# Fitting an antibody to L-fuculose phosphate aldolase

How does an antibody grip a surface that is both greasy and charged? This site on L-fuculose phosphate aldolase has a helix bearing aromatic and small nonpolar side chains, flanked by loops with acidic, basic and other polar groups. A binder has to cover the nonpolar parts while offering partners to the polar groups it cuts off from water.

The target sequence is: MERTRLSREIIETCLEMTRLGLNQGTAGNVSTRFENGMLITPSGIPYERMTENMIVFIDGNGKHEEGKLPSSEWRFHMAAYQSRPDANAVVHNHAVHLHGSFHS

The starting antibody Fv is: VH: QVQLQQSGAELARPGASVKLSCKATGYTFTDYEMQWVKQRPGQGMEWIGAIIPEMDIIRYTQKFKGKATLTADKSSSTAFMQLRSLASEDSAVYYCARIPLDEIGGGLDYWGQGTTLTVSS VL: QAVVTQESALTTSPGETVTLTCRSSTGAITTSNYVNWVQEKPDHLFTGLIGGTSNRVPGVPARFSGSLIGDKAALTITGAQTEDEAIYFCALELSLNFVFGGGTKLTVL

In silico complex, binder last:
Amino acid sequence: MERTRLSREIIETCLEMTRLGLNQGTAGNVSTRFENGMLITPSGIPYERMTENMIVFIDGNGKHEEGKLPSSEWRFHMAAYQSRPDANAVVHNHAVHLHGSFHS
Amino acid sequence: QVQLQQSGAELARPGASVKLSCKATGYTFTDYEMQWVKQRPGQGMEWIGAIIPEMDIIRYTQKFKGKATLTADKSSSTAFMQLRSLASEDSAVYYCARIPLDEIGGGLDYWGQGTTLTVSS
Amino acid sequence: QAVVTQESALTTSPGETVTLTCRSSTGAITTSNYVNWVQEKPDHLFTGLIGGTSNRVPGVPARFSGSLIGDKAALTITGAQTEDEAIYFCALELSLNFVFGGGTKLTVL
């Protein structure tokens, strides 16, 4: 339930960025803290086709779920969370944005 | 061609500070995380910490918090490590090494040549 | 406090297959971990060989491979060559921190 909600928020964030013209082509990936790791957008899936079950969990050691391919930029997101305890979301769209949450 | 060129050998007195540099060429500096590693004879290798230059995202191992300060200058593609309150145990060879931020399962592929620091008592 | 242990020294001959191992004090090294292998040659010349446990760095000869064997990470050199005489370090990635082993001195006679 919590995972499904956060995954939906990730997708909504991706779609909103596209709608506002903040993405350049297929660039951009989005993550949020979840359990001992993070939930992150998958590799190679257009935002319009992305569903909650395609969002990938990466644990605290950087290991992703089998059978799912996360954004190749996962290390950037995980390092941000480890460096900034107050960050609960990371948006990477040619520039890095650190957020307390997607929606407050 | 990728190269990490480190600053020259340092001789320092106890209690002093030094700032070591690692200049990157041949790749996009902000696509990689820069690691710093300490090697003493007979002591093996110790990971000190890492910096992502684009956003100054910095991590340290607990032992080096307060001892080391990592910075980067994107305009010169150079990473820096300052070591403070030097003591004899800080005498070592210090390396920079990169790891990709845009690759799953990427490795520590390129290393600097090392900077020897000698802290004389 | 993780300690990573490697063989201190191994001897092989040209053309032989040799396997170096890497063990963690915190338990088995599994598919939930990433391991790097790095080669040190004389005068502090470090070169990355393997990232992500099994991913060969581009340009590294195909005779080098990384794997898991039992509860350890392994670097296998299939058909060792005289220029492979070096010190080999494994680095276990734990929460994006690296823990290095003590290094294995490989002699090729």

HC and LC mark the antibody's heavy and light chains, each numbered sequentially rather than by an antibody numbering scheme. Residues without either mark belong to the target. Each design is compared with the parent sequence, meaning the best one so far. All structures and outcomes here are computed, not measured, and real binding may differ.

## 1. In the model, does HC Gly105Asp + LC Asn33Asp tighten or loosen the complex?

It tightens the modelled complex, and this design becomes the parent sequence. In CDR-L1, LC Asn33 has no lasting contact, whereas the aspartate rests against Lys63 and forms a salt bridge. Position 105, in CDR-H3, makes no consistent contact as either residue.

Elsewhere, the backbones of HC Glu103 and HC Ile104 gain hydrogen bonds to Arg75, and LC Tyr34 gains one to His64, while HC Leu101 leaves Arg75 and LC Leu96 leaves Gln82. The new charge pair is a plausible cause, but the mutations are not tested separately.

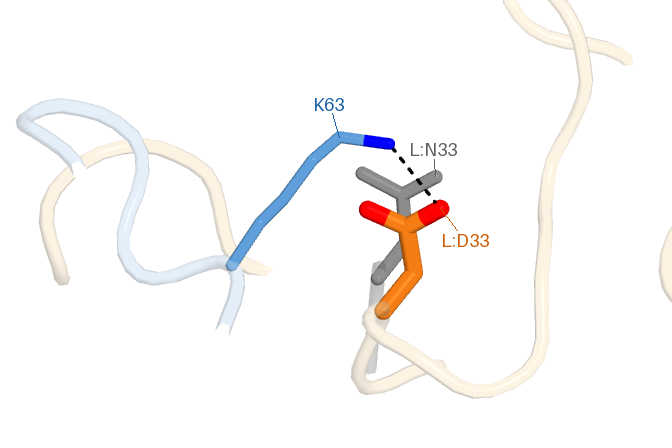
LC Asn33Asp beside Lys63, with the old side chain in gray laid onto the new pose, the new one in orange and the target in blue. These views use one predicted model apiece and draw its polar contacts as dashes; a bond that most other predictions lack is treated as absent in the text.

## 2. Is HC Ile57Asp an upgrade for predicted binding?

No, it is a large downgrade, and the parent sequence stays. HC Ile57, in CDR-H2, covers Phe76, Ala79, Ala80 and Ser83 on the helix. With aspartate there, the model cannot place the antibody reliably. A carboxylate would probably give up its water against this mostly nonpolar patch and get little in return.

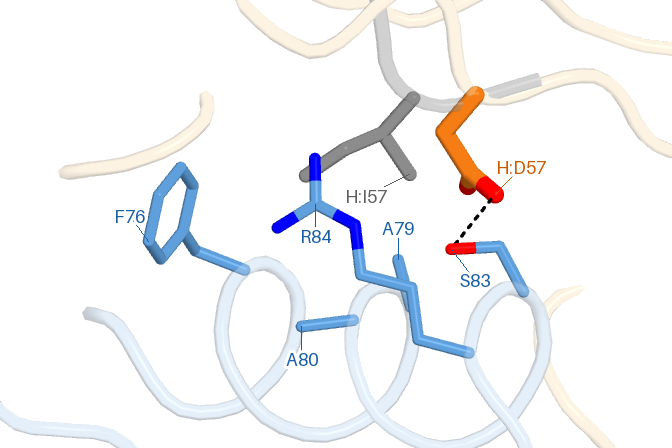
HC Ile57Asp with Phe76, Ala79, Ala80, Ser83 and Arg84.

## 3. Does HC Arg59Tyr + LC Leu94Ser strengthen or weaken the predicted complex?

It weakens it greatly, and the pair is dropped. In the parent sequence, HC Arg59 of CDR-H2 lies against Ala79 and Gln82, and LC Leu94 of CDR-L3 against Asn61. The mutant has no dependable pose from which to read new contacts. A rigid ring may fit poorly where a flexible arginine lay, or serine may be too small to replace leucine.

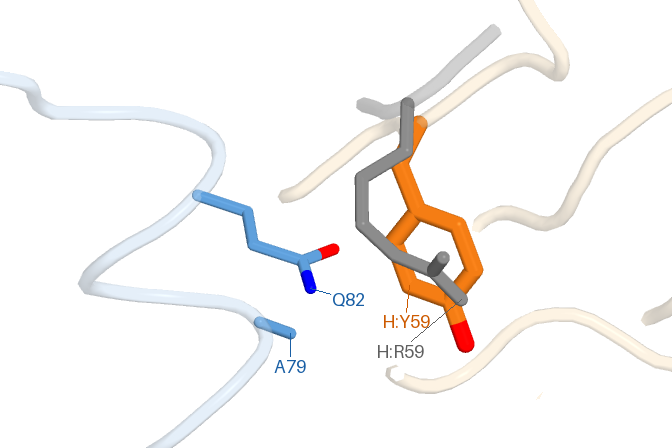
HC Arg59Tyr with Ala79 and Gln82.

## 4. How does predicted affinity change with HC Asp102Arg + HC Gly107Ser?

It rises, making this the new parent sequence. HC Asp102, in CDR-H3, only grazes Ser72 and Glu73, with its negative charge near that of the glutamate. Arginine forms a salt bridge with Glu73. Position 107 in the same loop holds no regular contact before or after.

Predicted binding improves even though HC Met55 loses Val96, HC Ile99 loses Arg75 and HC Leu101 loses Phe76. Turning charge repulsion into attraction is the likely reason, though the serine could help by shaping the loop.

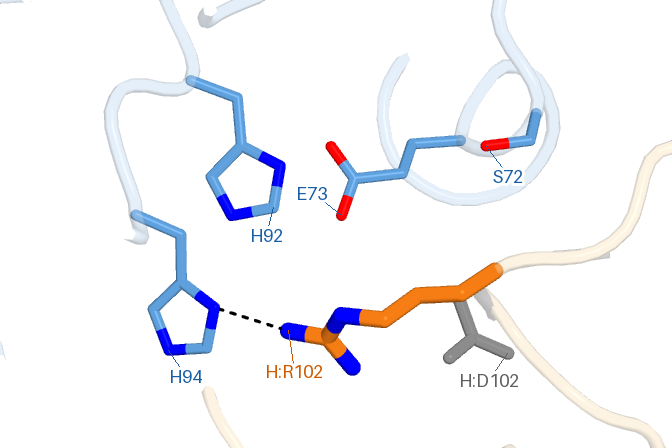
HC Asp102Arg with Ser72, Glu73, His92 and His94.

## 5. Is predicted binding weaker or stronger with HC Asp105Tyr + LC Ser95Ile?

Weaker, so neither mutation is kept. HC Asp105 merely brushes Arg75, and the tyrosine reaches Leu69. In CDR-L3, LC Ser95 hydrogen-bonds to the Gly60 and Asn61 backbones and to Gln82. Isoleucine keeps only the backbone bond with Asn61, while pressing against Asn61, Gly62, Met78 and Gln82. The added nonpolar contact seems not to repay the lost hydrogen bonds, although the tyrosine may also carry a cost.

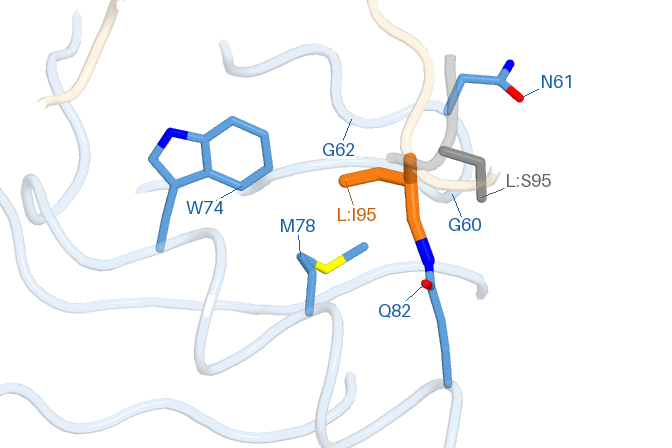
LC Ser95Ile with Gly60, Asn61, Gly62, Trp74, Met78 and Gln82.

## 6. Does HC Glu33Ser tighten or loosen the modelled complex?

It tightens it, and the mutation joins the parent sequence. Neither residue at this CDR-H1 position keeps in contact with the target, so the effect appears indirect. HC Glu54 now meets Phe76, HC Leu101 returns to that ring, and HC Met55 regains Val96. A smaller, uncharged side chain may let the neighboring loops settle closer to these nonpolar residues.

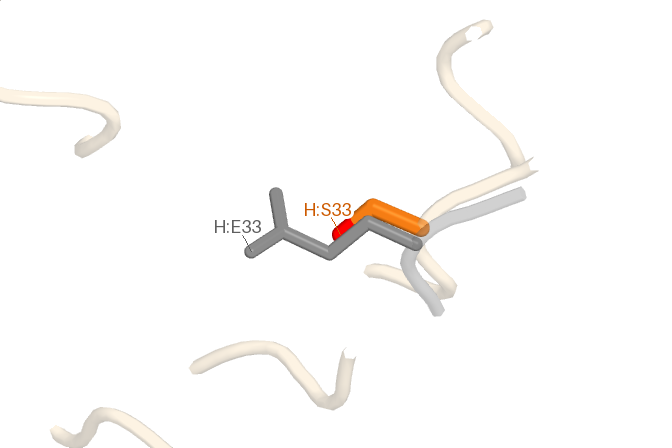
HC Glu33Ser, with no target residue near enough to be drawn.

## 7. Does LC Leu94Phe improve on the parent sequence in predicted binding?

No, it is a sideways move and is not adopted. Leucine sits against Asn61, which phenylalanine only skims. HC Ile99 regains Arg75, while LC Thr30 loses its hydrogen bond and other contact with Lys63. These shifts may cancel, and a close fit to Asn61 does not look essential at this position.

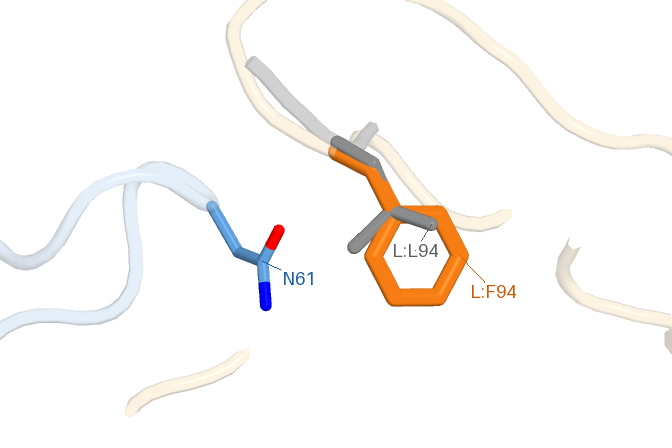
LC Leu94Phe with Asn61.

## 8. Is the predicted complex strengthened or weakened by HC Asp105Val?

Neither, so the aspartate stays. In the current parent sequence, HC Asp105 hydrogen-bonds to Arg75 through its backbone, and valine does the same. LC Thr30 loses some contact with Lys63 at no evident cost. A main-chain bond needs no particular side chain, which probably explains why the charge can go.

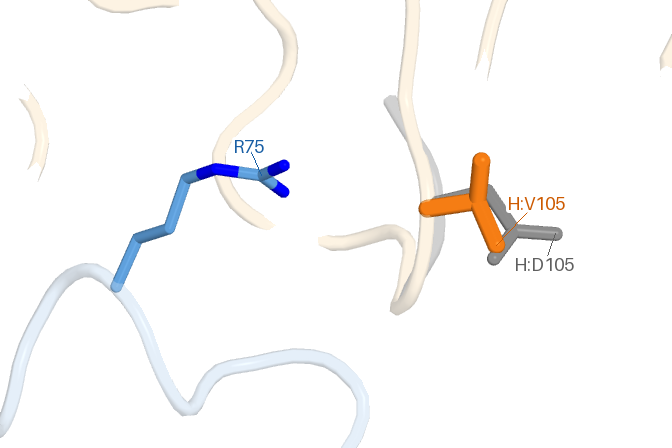
HC Asp105Val with Arg75.

## 9. What happens to predicted affinity with HC Leu101Asn + LC Thr31Lys?

It falls sharply, and the parent sequence stands. HC Leu101, in CDR-H3, nestles against Arg75 and Phe76, but asparagine only glances off Ser72 and Glu73. In CDR-L1, LC Thr31 lightly touches His64 and Glu66, and lysine retains just the faint His64 contact.

LC Glu93 gains contact with Arg75, but HC Glu103 loses its backbone bond with Ser72, and HC Ile104 loses Pro70 and its bond to Trp74. Replacing a nonpolar anchor with an amide may unseat CDR-H3, though the lysine's share is unknown.

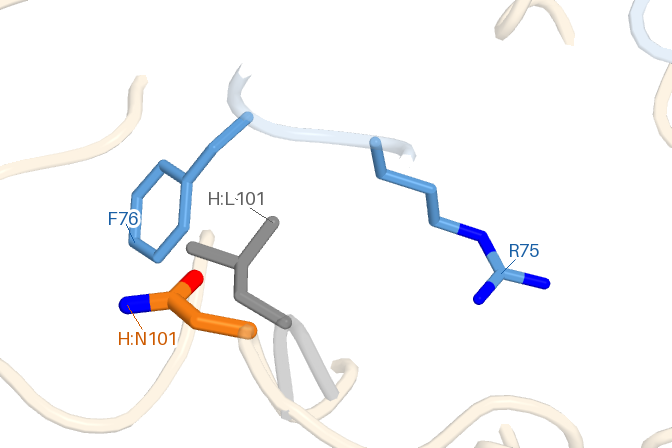
HC Leu101Asn with Arg75 and Phe76.

## 10. Weaker or stronger in the model: the antibody with LC Leu96Ile?

Weaker, so leucine remains. LC Leu96, in CDR-L3, fits among Trp74, Arg75, Met78 and Ala79. Isoleucine touches all of these and adds Gln82, so the contacts do not explain the decline. Its branch lies closer to the backbone and may suit the site or the loop less well.

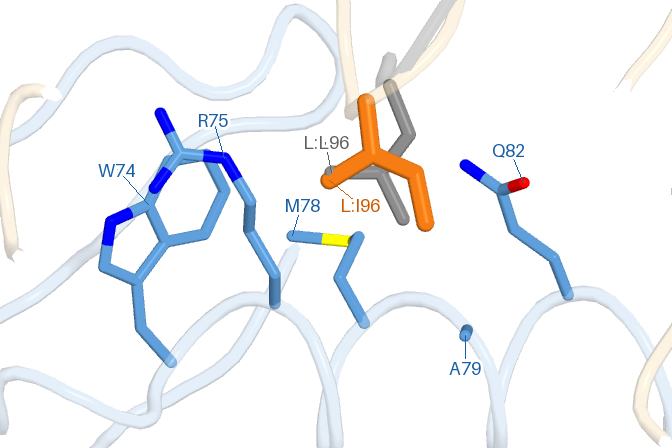
LC Leu96Ile with Trp74, Arg75, Met78, Ala79 and Gln82.

## 11. In the model, does HC Glu103Thr + HC Ile104Leu make the complex tighter or looser?

Neither; the modelled complex is about as tight as before, and the pair is not kept. Threonine preserves the backbone bonds that HC Glu103 makes with Ser72 and Arg75. Leucine, like HC Ile104, lies along Leu69, Pro70 and Ser72 and keeps the backbone bond to Arg75, though it loses the one to Trp74. This stretch of CDR-H3 appears to rely on its main chain and a branched nonpolar group at 104.

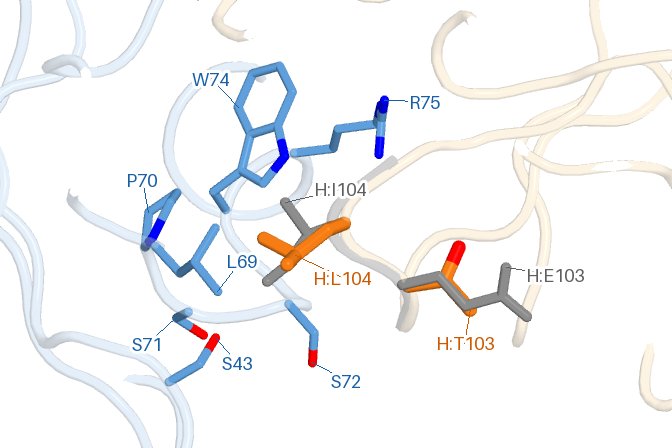
HC Glu103Thr + HC Ile104Leu with Ser43, Leu69, Pro70, Ser71, Ser72, Trp74 and Arg75.

## 12. Is HC Gly106Trp + LC Ser95Asp an upgrade for predicted binding?

No, it is a steep downgrade and is set aside. HC Gly106, in CDR-H3, scarcely reaches Arg75. Tryptophan leans on that arginine, as LC Glu93 now does, but HC Glu103 loses its bonds with Ser72 and Arg75, and HC Arg102 leaves Phe76. The large ring may be displacing the loop.

Meanwhile, aspartate at LC 95 stays against Asn61 with its backbone bond intact but, like isoleucine earlier, loses serine's bonds to Gly60 and Gln82. Either mutation could account for the drop.

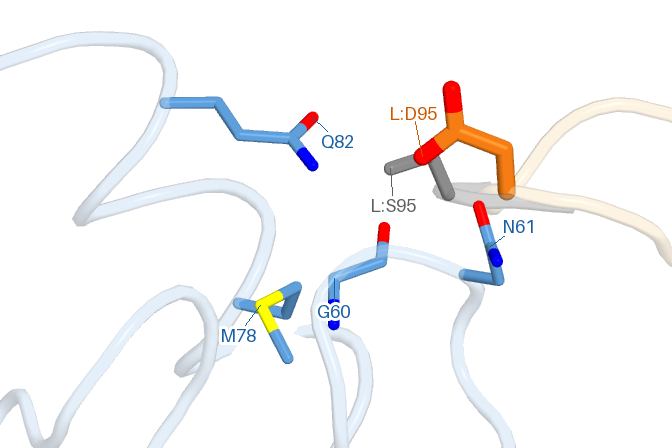
LC Ser95Asp with Gly60, Asn61, Met78 and Gln82.

## 13. Does HC Leu101Tyr + LC Asp33Gly strengthen or weaken the modelled complex?

It weakens it severely, so the parent sequence is unchanged. Tyrosine keeps leucine's contact with Phe76 but not with Arg75. Glycine gives up the Lys63 salt bridge and makes no stable contact, and LC Thr30 loses its hydrogen bond to that lysine too. HC Ile57 gains contact with Phe76 as HC Glu54 and HC Arg102 lose it. Both the Lys63 pairing and the fit around Phe76 are disturbed, and their costs cannot be separated.

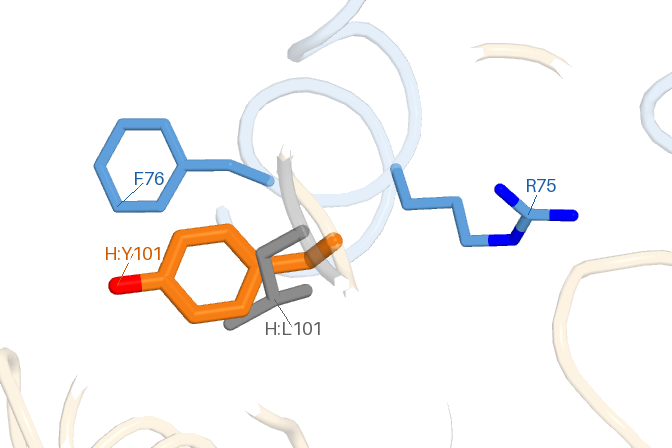
HC Leu101Tyr with Arg75 and Phe76.

## 14. How does predicted affinity respond to HC Gly106Pro + LC Thr30Ile?

It drops a long way, and both mutations are discarded. Proline touches Arg75 more fully than glycine does, but the backbone bonds from HC Ile104 to Trp74 and HC Asp105 to Arg75 disappear. As with tryptophan, the loop may miss glycine's small size and flexibility.

In CDR-L1, LC Thr30 hydrogen-bonds to Lys63 and Glu66, whereas isoleucine, lacking a hydroxyl, just grazes Lys63. LC Ser32 loses a bond to the His64 backbone, and LC Tyr34 gains one to the Gly62 backbone. The damage may come from either chain.

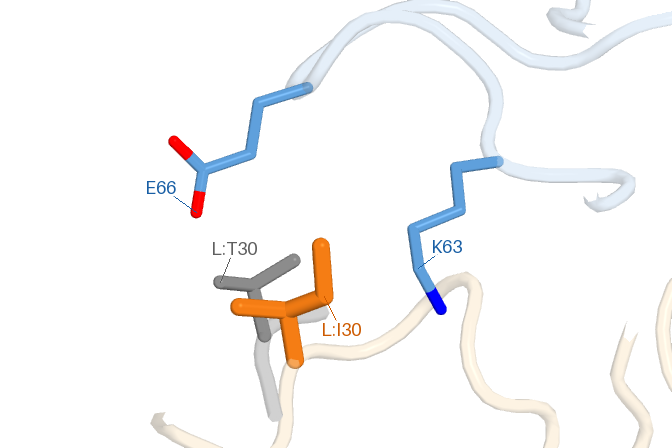
LC Thr30Ile with Lys63 and Glu66.

## 15. Is the antibody with HC Met55Tyr + HC Arg102Lys predicted to bind more weakly or more strongly?

Neither, and the parent sequence is retained. HC Met55, in CDR-H2, spans Phe76, Ala80 and Val96, and tyrosine keeps all but Ala80. Lysine still lies against Glu73 but lacks arginine's salt bridge and Phe76 contact. HC Ile57 picks up Phe76, while HC Glu54 leaves it and LC Tyr34 loses some contact with His64. Unless the tyrosine is compensating, a positive residue near Glu73 may be enough without a firm salt bridge.

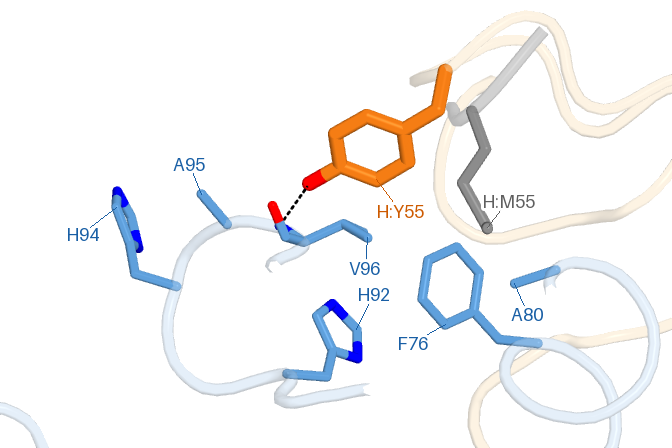
HC Met55Tyr with Phe76, Ala80, His92, His94, Ala95 and Val96.

## 16. Does HC Ile104Met tighten or loosen the complex in the model?

It loosens it, so isoleucine stays. Methionine keeps the contacts with Leu69, Pro70 and Ser72 and the backbone bonds to Trp74 and Arg75. LC Thr30 loses some contact with Lys63, but that was harmless in design 8, leaving the result unexplained by contacts. Since leucine was tolerated in design 11, the more flexible, unbranched methionine may cost more to hold in place.

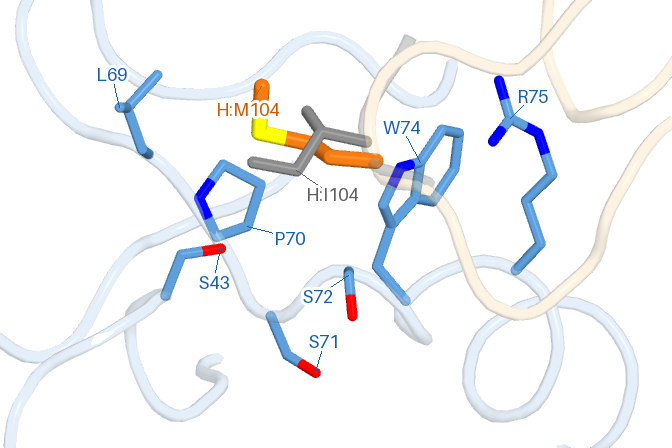
HC Ile104Met with Ser43, Leu69, Pro70, Ser71, Ser72, Trp74 and Arg75.

## 17. Is HC Asp105Ser a step up in predicted binding?

No, it is a sideways step and is not carried forward. Serine makes the same backbone bond to Arg75 as aspartate. Together with the valine result, this suggests that the main chain matters here and that side-chain charge contributes little.

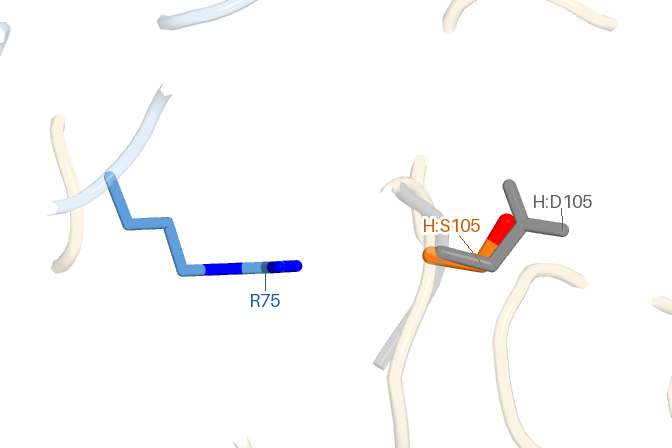
HC Asp105Ser with Arg75.

## Which design comes out best?

Design 6 does, with predicted binding far better than at the start and an interface modelled with moderate confidence. It carries HC Glu33Ser + HC Asp102Arg + HC Gly105Asp + HC Gly107Ser + LC Asn33Asp.

Its sequence is: VH: QVQLQQSGAELARPGASVKLSCKATGYTFTDYSMQWVKQRPGQGMEWIGAIIPEMDIIRYTQKFKGKATLTADKSSSTAFMQLRSLASEDSAVYYCARIPLREIDGSLDYWGQGTTLTVSS VL: QAVVTQESALTTSPGETVTLTCRSSTGAITTSDYVNWVQEKPDHLFTGLIGGTSNRVPGVPARFSGSLIGDKAALTITGAQTEDEAIYFCALELSLNFVFGGGTKLTVL

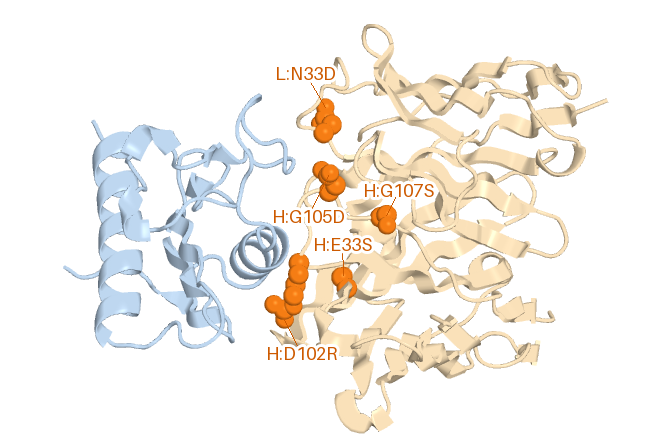
The whole final complex, with the target in pale blue, the antibody in pale orange and side chains that differ from the start as orange spheres.

## What does this target want from a binder?

The predictions favor nonpolar cover on the helix. HC Ile52, HC Met55, HC Ile57 and HC Leu101 surround Phe76 and its neighbors, and LC Leu96 fits between Trp74 and Ala79. A branched nonpolar residue at HC 104 suits Leu69 and Pro70.

Around that core, they favor matched charges: a positive residue at HC 102 for Glu73, aspartate at LC 33 for Lys63, and the existing LC Glu93 for Arg75. Small hydroxyl-bearing residues at LC 30 and LC 95 supply hydrogen bonds, while HC 103 and HC 105 bond through the backbone and tolerate some variety. Just outside the interface, serine is preferred to glutamate at HC 33.

The clearest things to avoid, by these predictions, are aspartate at HC 57, isoleucine at LC 96 and methionine at HC 104. Replacing HC Arg59, HC Leu101, HC Gly106, LC Thr30, LC Asp33 or LC Ser95 also looks risky, though that evidence comes only from paired mutations.